Client: The target is dihydroneopterin aldolase from Rhodospirillales: MRISEATLVLRGFEVQASIGIHDFEKAAPQRLLIDIELTLNSAARPEADHIDHVVDYDFLRTETAKLLTARHYELQETLCHDIAEFCLARSEVRHVSVYSRKPDVYPDCESVGFRLMASK

The starting antibody Fv is: VH: EVQLVESGGGLVQPGRSLRLSCTASGFTFGIFYMDWVRQAPGKGLEWVAEIASKYEDYHTEYAESVKGRFTISRDDSKSIVYLQMNSLRTEDTALYYCTRRTMRKGRGAPGVVMDVWGKGTTVTVSS VL: DIQMTQSPSSVSASVGDRVTITCRASQSIDYDLNWYQQKPGKAPKLLIYKADSLESGVPSRFSGSGSGTDFTLTISSLQPEDFASYFCQQLYSPPLTFGGGTKVEME

This is the structural model for those sequences.
Amino acid sequence: MRISEATLVLRGFEVQASIGIHDFEKAAPQRLLIDIELTLNSAARPEADHIDHVVDYDFLRTETAKLLTARHYELQETLCHDIAEFCLARSEVRHVSVYSRKPDVYPDCESVGFRLMASK
Amino acid sequence: EVQLVESGGGLVQPGRSLRLSCTASGFTFGIFYMDWVRQAPGKGLEWVAEIASKYEDYHTEYAESVKGRFTISRDDSKSIVYLQMNSLRTEDTALYYCTRRTMRKGRGAPGVVMDVWGKGTTVTVSS
Amino acid sequence: DIQMTQSPSSVSASVGDRVTITCRASQSIDYDLNWYQQKPGKAPKLLIYKADSLESGVPSRFSGSGSGTDFTLTISSLQPEDFASYFCQQLYSPPLTFGGGTKVEME
């Protein structure tokens, strides 16, 4: 079997975030849902049962939480950029897709969000 | 697990001071507005004070009944919110709750709720 | 300051009864009204936010309605665990005032 692509996926990571420009967004943190997909180097190995623990799901969750604790984000775009940067800083990662969304802003929308895809 | 634990209550004489603490755990404390709410024995709830996050410059608001006497503050490095209560009066006798705010989706603009409460700490002001 | 007038102050009811509690604001607060349940010795628990939205995990027998100045909490069929005190709170502007409370007690 020859593997053409392997992707690590974190989906629906829910956090409380200080994010947005509206007065109500500044008055309380809100739910933010984050998806991260990392396309790994072609040598990355579904056949290796312990490869690259450094890009496991805990890393993605922990580093995202650190970003959100460190500052208020005005824009989801900036958060997605910062997440993509720490992901691409990993030698194992070739591509990243980050999708951030606010489910609680508008009564007639499921969410409003931003998706960013980036490569080395 | 998200928790708020109040402490520092006790029996004091009118005119004296007392400092309440609320220790938070299980969430990113620094991004939340925090509030004090009190309940006199056998009475209803009374909102006392709020303090904003660092990103809103720790803005504070007070109920008129405590303005000038009480000061809300916070130490984000310790995840603690404080209520300094000076010139205490008998009508300040109450169970004091600490609570946090979160946003909820609702009609029109999103609403704010107080979703997590501590168990309270009792302050008794009597001669 | 926005005054919140809650009525009745108490209600005697039996399991299965429909219970209605009202809250009136001294000025319009749009939909920025929350309802809380408080059992003896316990902290308040959020039931309803933004006048009519049910908090997760709260039974569907609870419902809220109203806007502006007049608001209602309804318990469609009272259960044994619903004997408690209920409070409204406005979140429109500080001070974030509560209503005086309604005690729902067993007849």
């Amino acid at each position: 079997m020859r593997i053409s692509e392997a992707t690590l996926v974190l989906r629906g990571f829910e956090v409380q975030a200080s994010i947005g420009i509206h007065d109500f967004e500044k008055a309380a943190p809100q739910r933010l849902l984050i998806d991260i997909e990392l396309t790994l180097n072609s040598a990355a190995r579904p056949e290796a049962d312990h490869i690259d623990h450094v890009v496991d799901y805990d890393f993605l969750r922990t580093e995202t939480a650190k970003l959100l604790t460190a500052r208020h984000y005005e824009l989801q775009e900036t958060l997605c950029h910062d997440i993509a940067e720490f992901c691409l800083a990993r030698s194992e990662v070739r591509h990243v897709s980050v999708y951030s969304r606010k489910p609680d802003v508008y009564p007639d929308c499921e969410s409003v969000g931003f998706r960013l895809m980036a490569s080395k | 697990e998200v928790q708020l634990v109040e402490s520092g209550g006790g029996l004091v004489q009118p005119g004296r001071s007392l400092r309440l603490s609320c220790t938070a755990s299980g969430f990113t404390f620094g991004i939340f507005y925090m509030d004090w709410v009190r309940q006199a024995p056998g009475k209803g709830l009374e909102w006392v004070a709020e303090i904003a996050s660092k990103y809103e410059d720790y803005h504070t608001e007070y109920a008129e009944s405590v303005k000038g006497r009480f000061t809300i503050s916070r130490d984000d490095s310790k995840s603690i919110v404080y209520l300094q209560m000076n010139s205490l009066r008998t009508e300040d006798t109450a169970l004091y709750y600490c609570t946090r705010r979160t946003m909820r989706k609702g009609r029109g603009a999103p609403g704010v709720v107080m979703d997590v409460w501590g168990k309270g700490t009792t302050v008794t002001v009597s001669s | 300051d926005i005054q919140m007038t809650q009525s009745p102050s108490s209600v005697s009811a039996s399991v299965g009864d429909r219970v209605t509690i009202t809250c009136r604001a001294s000025q319009s607060i749009d939909y920025d009204l929350n309802w809380y349940q408080q059992k003896p010795g316990k902290a308040p628990k959020l039931l309803i936010y933004k006048a009519d939205s049910l908090e997760s995990g709260v039974p569907s027998r609870f419902s809220g309605s109203g806007s502006g100045t007049d608001f209602t909490l309804t318990i469609s069929s009272l259960q044994p665990e619903d004997f408690a005190s209920y409070f409204c709170q406005q979140l429109y502007s500080p001070p974030l005032t509560f209503g005086g409370g309604t005690k729902v007690e067993m007849e």

What is the site like?

Consultant: It includes target strand residues Gln16 to Ser18, Gln30 and Arg31, and the helical stretches Phe24 to Ala27 and Leu68 to Ala70. Loops supply Ala28, Pro29, Arg71, His72 and most of Pro103 to Glu110. All structures and binding effects here are computed predictions rather than measurements. Numbering is sequential along each chain, and each mutant is compared with the parent sequence, meaning the best design so far.

Client: What does VH p.Lys54Ile do in CDR-H2?

Consultant: Predicted binding is reduced. A flexible, charged side chain becomes a branched hydrocarbon, but neither version docks reliably, so contacts cannot explain the loss.

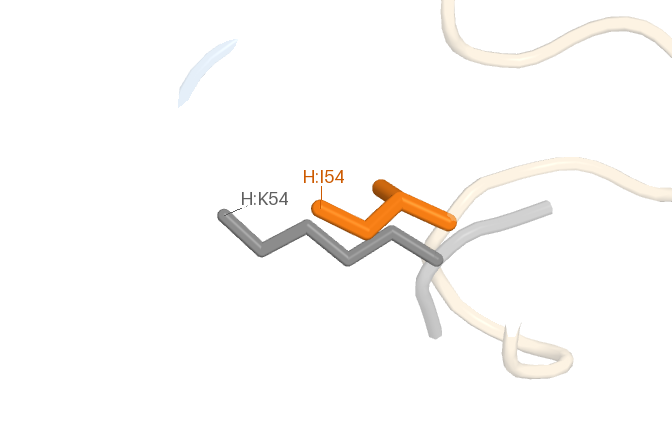
VH p.Lys54Ile, with the old side chain gray and the new one orange; target residues, blue in close-ups, are too distant to appear here. In every panel, a dashed line is a polar contact in that particular model; some don't hold up in repeat predictions, and the text doesn't count them.

Client: And VH p.Met103Asp, in CDR-H3?

Consultant: It is predicted to destabilize the complex. The binding geometry is uncertain before and after, though a short, charged aspartate may be a poor substitute for methionine's long nonpolar chain.

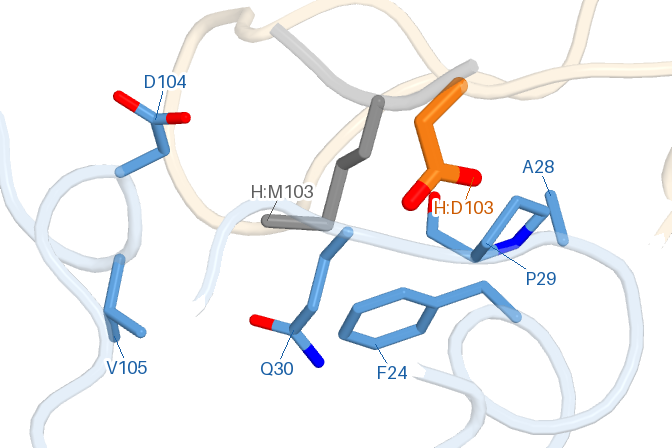
VH p.Met103Asp with target Phe24, Pro29, Gln30 and Asp104.

Client: How about VH p.Lys105Ser in the same loop?

Consultant: That reduces predicted binding. Serine gives up both reach and positive charge, and without a dependable structure I cannot say which matters.

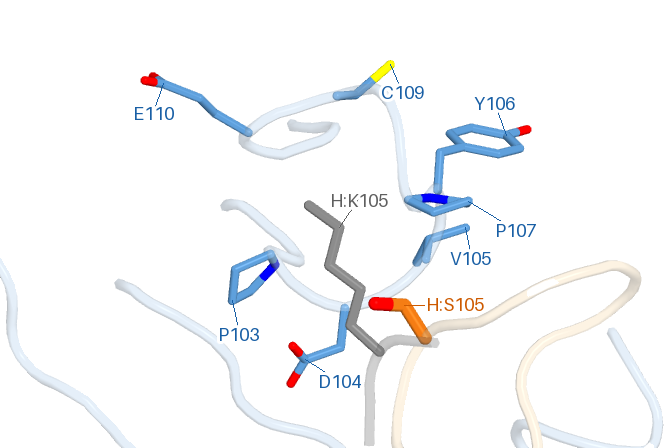
VH p.Lys105Ser beside target Pro103, Asp104, Tyr106 and Cys109.

Client: Next door, what about VH p.Gly106Phe?

Consultant: The complex is predicted to be less stable. The loop may need glycine's backbone freedom, although neither model is firm enough to show that.

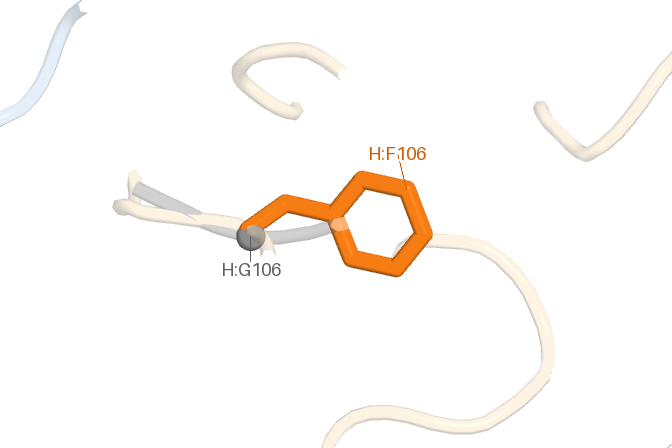
VH p.Gly106Phe, with no target residue near enough to draw.

Client: What happens with VH p.Glu56Asp in CDR-H2?

Consultant: Predicted binding drops. The charge stays while the side chain shortens by one carbon, so reach may matter, but the contacts are unresolved.

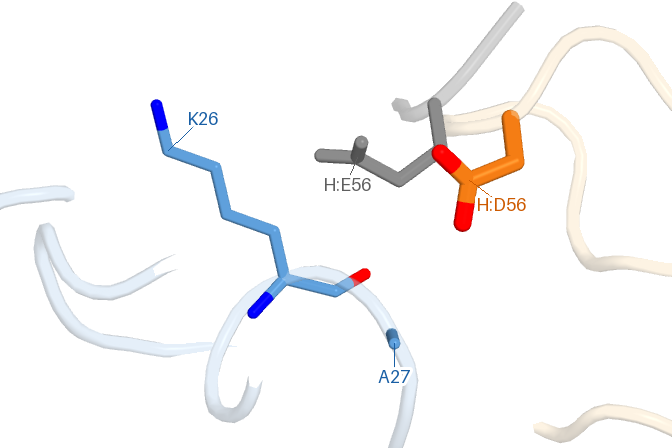
VH p.Glu56Asp with target Lys26 and Ala27.

Client: And VH p.Arg101Lys, early in CDR-H3?

Consultant: This substitution is predicted to destabilize the complex. There are no trustworthy contacts to compare, but positive charge alone apparently cannot replace arginine's flat guanidinium group.

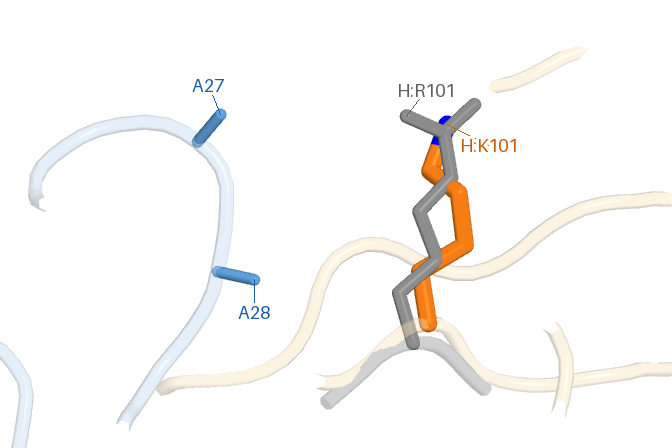
VH p.Arg101Lys near target Ala27 and Ala28.

Client: In CDR-H1, how does VH p.Phe32Met fare?

Consultant: Its predicted binding is reduced. A rigid ring becomes a flexible chain, so shape may count alongside hydrophobicity, though the antibody's placement remains uncertain.

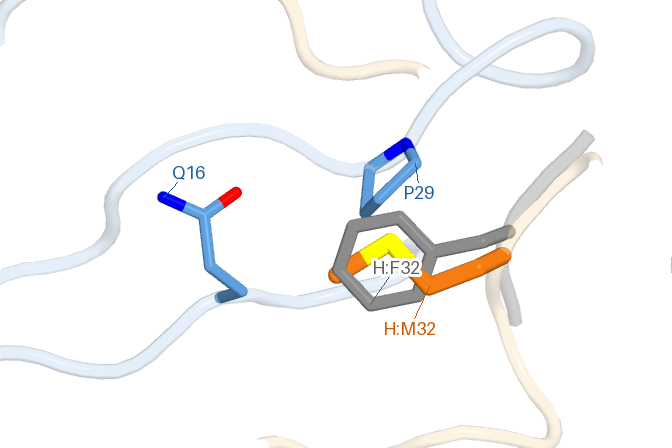
VH p.Phe32Met with target Gln16 and Pro29.

Client: What about its neighbor, VH p.Ile31Phe?

Consultant: Predicted binding is essentially unchanged. Neither version docks convincingly, and the larger hydrophobic side chain offers no clear advantage, so the parent sequence keeps isoleucine.

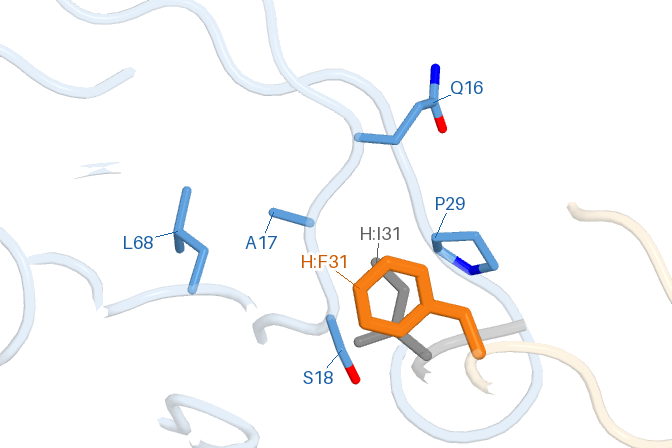
VH p.Ile31Phe among target Gln16, Ala17, Ser18, Pro29 and Leu68.

Client: What does VH p.Tyr55Asp do in CDR-H2?

Consultant: It is predicted to destabilize the complex. Losing the ring or adding a charge could be responsible; the models are too uncertain to separate them.

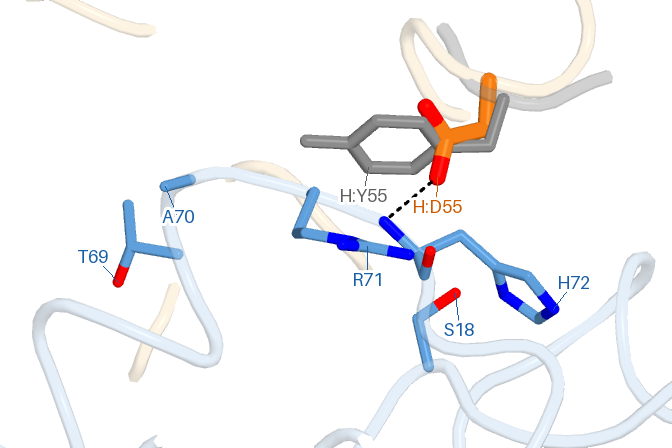
VH p.Tyr55Asp with target Ser18, Ala70, Arg71 and His72.

Client: And VH p.Met103Ile?

Consultant: Predicted binding is reduced, again without reliable contacts. Since both aspartate and isoleucine fall short, I infer that methionine's length and unbranched shape matter beyond its nonpolar character.

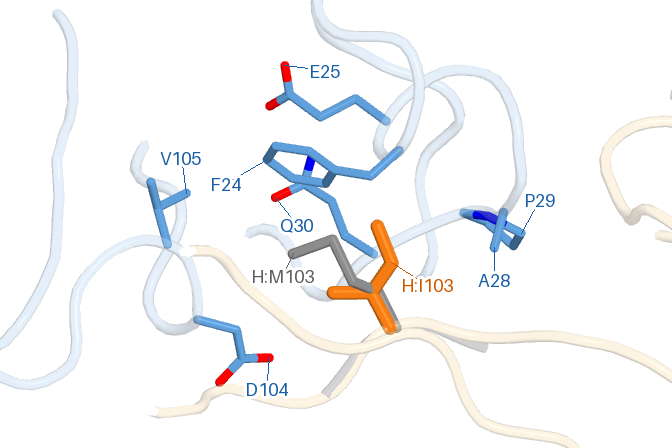
VH p.Met103Ile beside target Phe24, Pro29, Gln30 and Asp104.

Client: How does VH p.Arg101Leu compare?

Consultant: The predicted complex is destabilized. With lysine also unfavorable, arginine's length or hydrogen bonding may be useful, though no partner can be assigned.

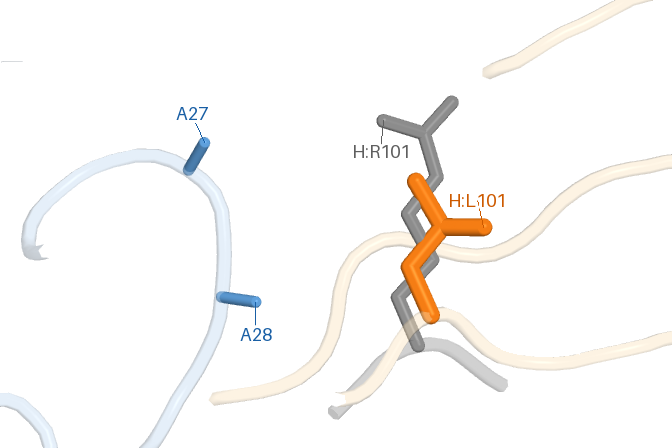
VH p.Arg101Leu with target Ala27 and Ala28.

Client: What about VH p.Lys105Trp?

Consultant: This mutant has reduced predicted binding, and its docking is unsettled too. Neither a small polar residue nor a bulky aromatic replaces lysine, suggesting a need for its slender, charged chain.

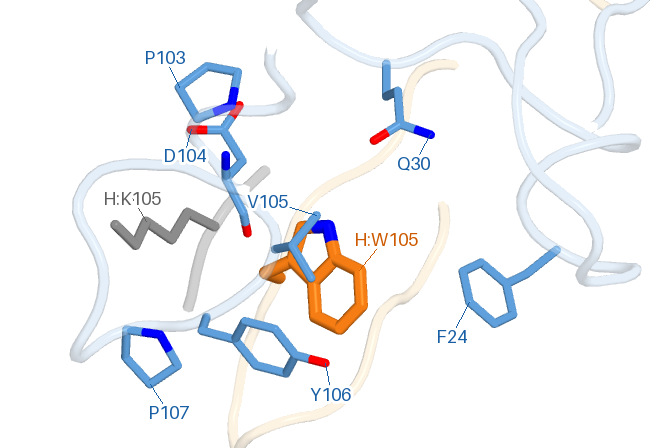
VH p.Lys105Trp near target Phe24, Gln30 and Pro103 to Pro107.

Client: And VH p.Tyr55Phe?

Consultant: It is predicted to stabilize the complex, and this mutant becomes the parent sequence. The tyrosine version has no dependable placement, whereas VH Phe55 rests against target Ser18, Ala70, Arg71 and His72. Only a hydroxyl is removed, so that group may be awkward to bury here. Together with the aspartate result, this suggests a preference for a nonpolar ring.

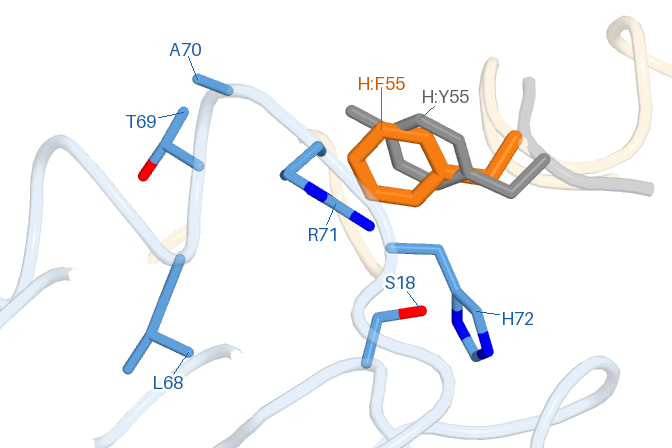
VH p.Tyr55Phe with target Ser18 and Leu68 to His72.

Client: What does VH p.Pro110Phe do in CDR-H3?

Consultant: Predicted binding is greatly reduced. In the parent sequence, the proline lies against target Phe24 and Val105; with phenylalanine, the antibody no longer docks reliably. The larger ring may not fit, or the loop may depend on proline's constrained backbone. Proline stays.

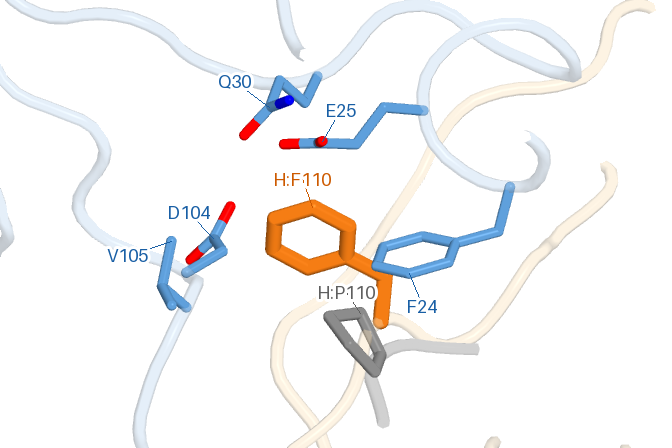
VH p.Pro110Phe beside target Phe24, Glu25 and Val105.

Client: How about VH p.Thr102Phe in that loop?

Consultant: Predicted binding is improved, and the substitution joins VH Phe55 in the parent sequence. Threonine only grazes target Ala28 and Pro29, while phenylalanine lies across Gln16, Pro29, Gln30 and Arg31. Its broad face probably covers the proline ring and the carbon-rich parts of polar residues that threonine cannot reach.

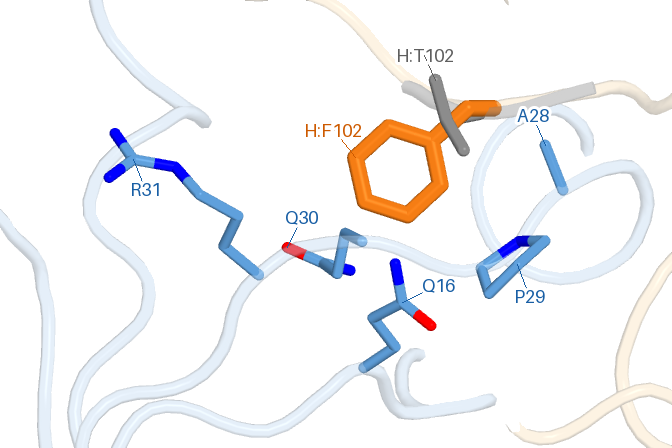
VH p.Thr102Phe with target Gln16 and Ala28 to Arg31.

Client: And VH p.Phe102Val at the same position?

Consultant: That is predicted to destabilize the complex, so phenylalanine is retained. Valine loses the contacts with target Gln30 and Arg31 and merely brushes Gln16, Ala28 and Pro29. It is nonpolar but about threonine's size, which suggests that hydrophobicity without reach is insufficient.

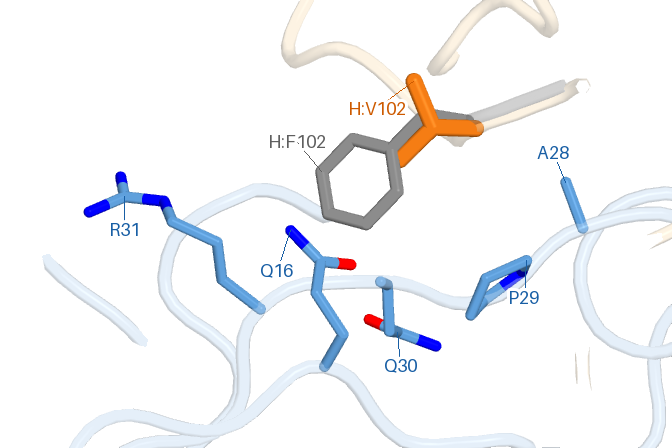
VH p.Phe102Val with target Gln16 and Ala28 to Arg31.

Client: What about VH p.Val112Ile, further along CDR-H3?

Consultant: It improves predicted binding and is carried forward. Both side chains sit against target Ala28, while elsewhere VH Glu56 gains contact with target Lys26. The extra carbon may fill space more snugly or shift the neighboring loops, but the local contact alone does not explain the gain.

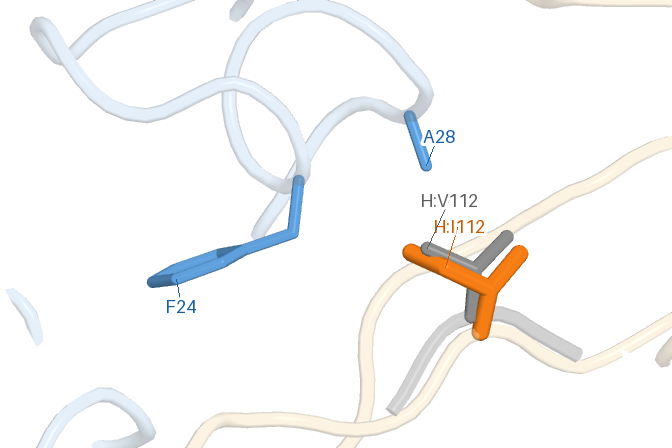
VH p.Val112Ile near target Phe24 and Ala28.

Client: Which design ranks highest overall?

Consultant: The one combining VH p.Tyr55Phe, p.Thr102Phe and p.Val112Ile, with VL unchanged. Its predicted binding is greatly improved over the start, although confidence in the modelled interface is only moderate. Its sequence is: VH: EVQLVESGGGLVQPGRSLRLSCTASGFTFGIFYMDWVRQAPGKGLEWVAEIASKFEDYHTEYAESVKGRFTISRDDSKSIVYLQMNSLRTEDTALYYCTRRFMRKGRGAPGIVMDVWGKGTTVTVSS VL: DIQMTQSPSSVSASVGDRVTITCRASQSIDYDLNWYQQKPGKAPKLLIYKADSLESGVPSRFSGSGSGTDFTLTISSLQPEDFASYFCQQLYSPPLTFGGGTKVEME

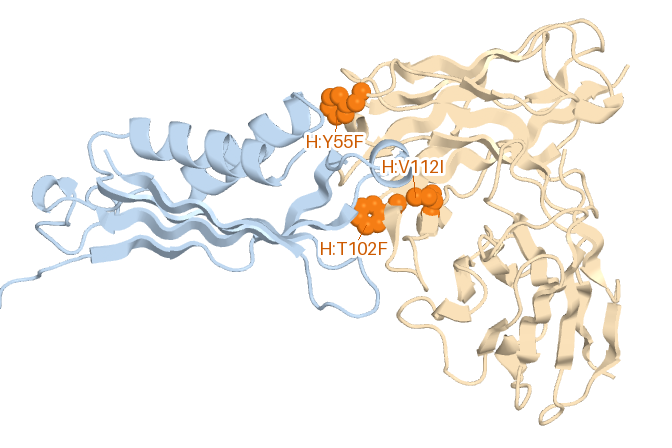
The whole final complex, with the target pale blue, the binder pale orange and side chains that differ from the start as orange spheres.

Client: So what does this target want from a binder?

Consultant: The predictions favor an interface carried by the VH loops, with well-fitted nonpolar side chains. They favor phenylalanine at VH 55, against target Ser18 and Ala70 to His72, and at VH 102, across target Gln16 and Pro29 to Arg31. VH Ile31 and Phe32 also cover target Gln16 and Pro29, VH Tyr33 meets target Ala27, and VH Ile112 meets target Ala28. Compact VH Pro110 suits target Phe24 and Val105. VH Met103 nestles against target Phe24, Gln30 and Asp104, and shares a backbone hydrogen bond with target Pro29.

Around these, the predictions favor long, charged side chains. In the final model, VH Lys54 hydrogen-bonds to the backbone of target Thr69, and VH Glu56 lies against target Lys26. VH Lys105 runs along target Asp104 and Pro107 and hydrogen-bonds to the backbone of target Pro103, Tyr106 and Cys109. These contacts may explain why substitutions there reduce predicted binding, though those mutants come from a background with uncertain docking.

The predictions argue against aspartate at VH 55 or 103, a ring hydroxyl at VH 55, small residues at VH 102, isoleucine at VH 103 and methionine at VH 32. They also favor keeping VH Arg101 and Gly106, although neither has a clear target contact. Aromatic bulk is favored only where it appears to fit: it brings no clear gain at VH 31 and is disfavored at VH 105, 106 and especially 110.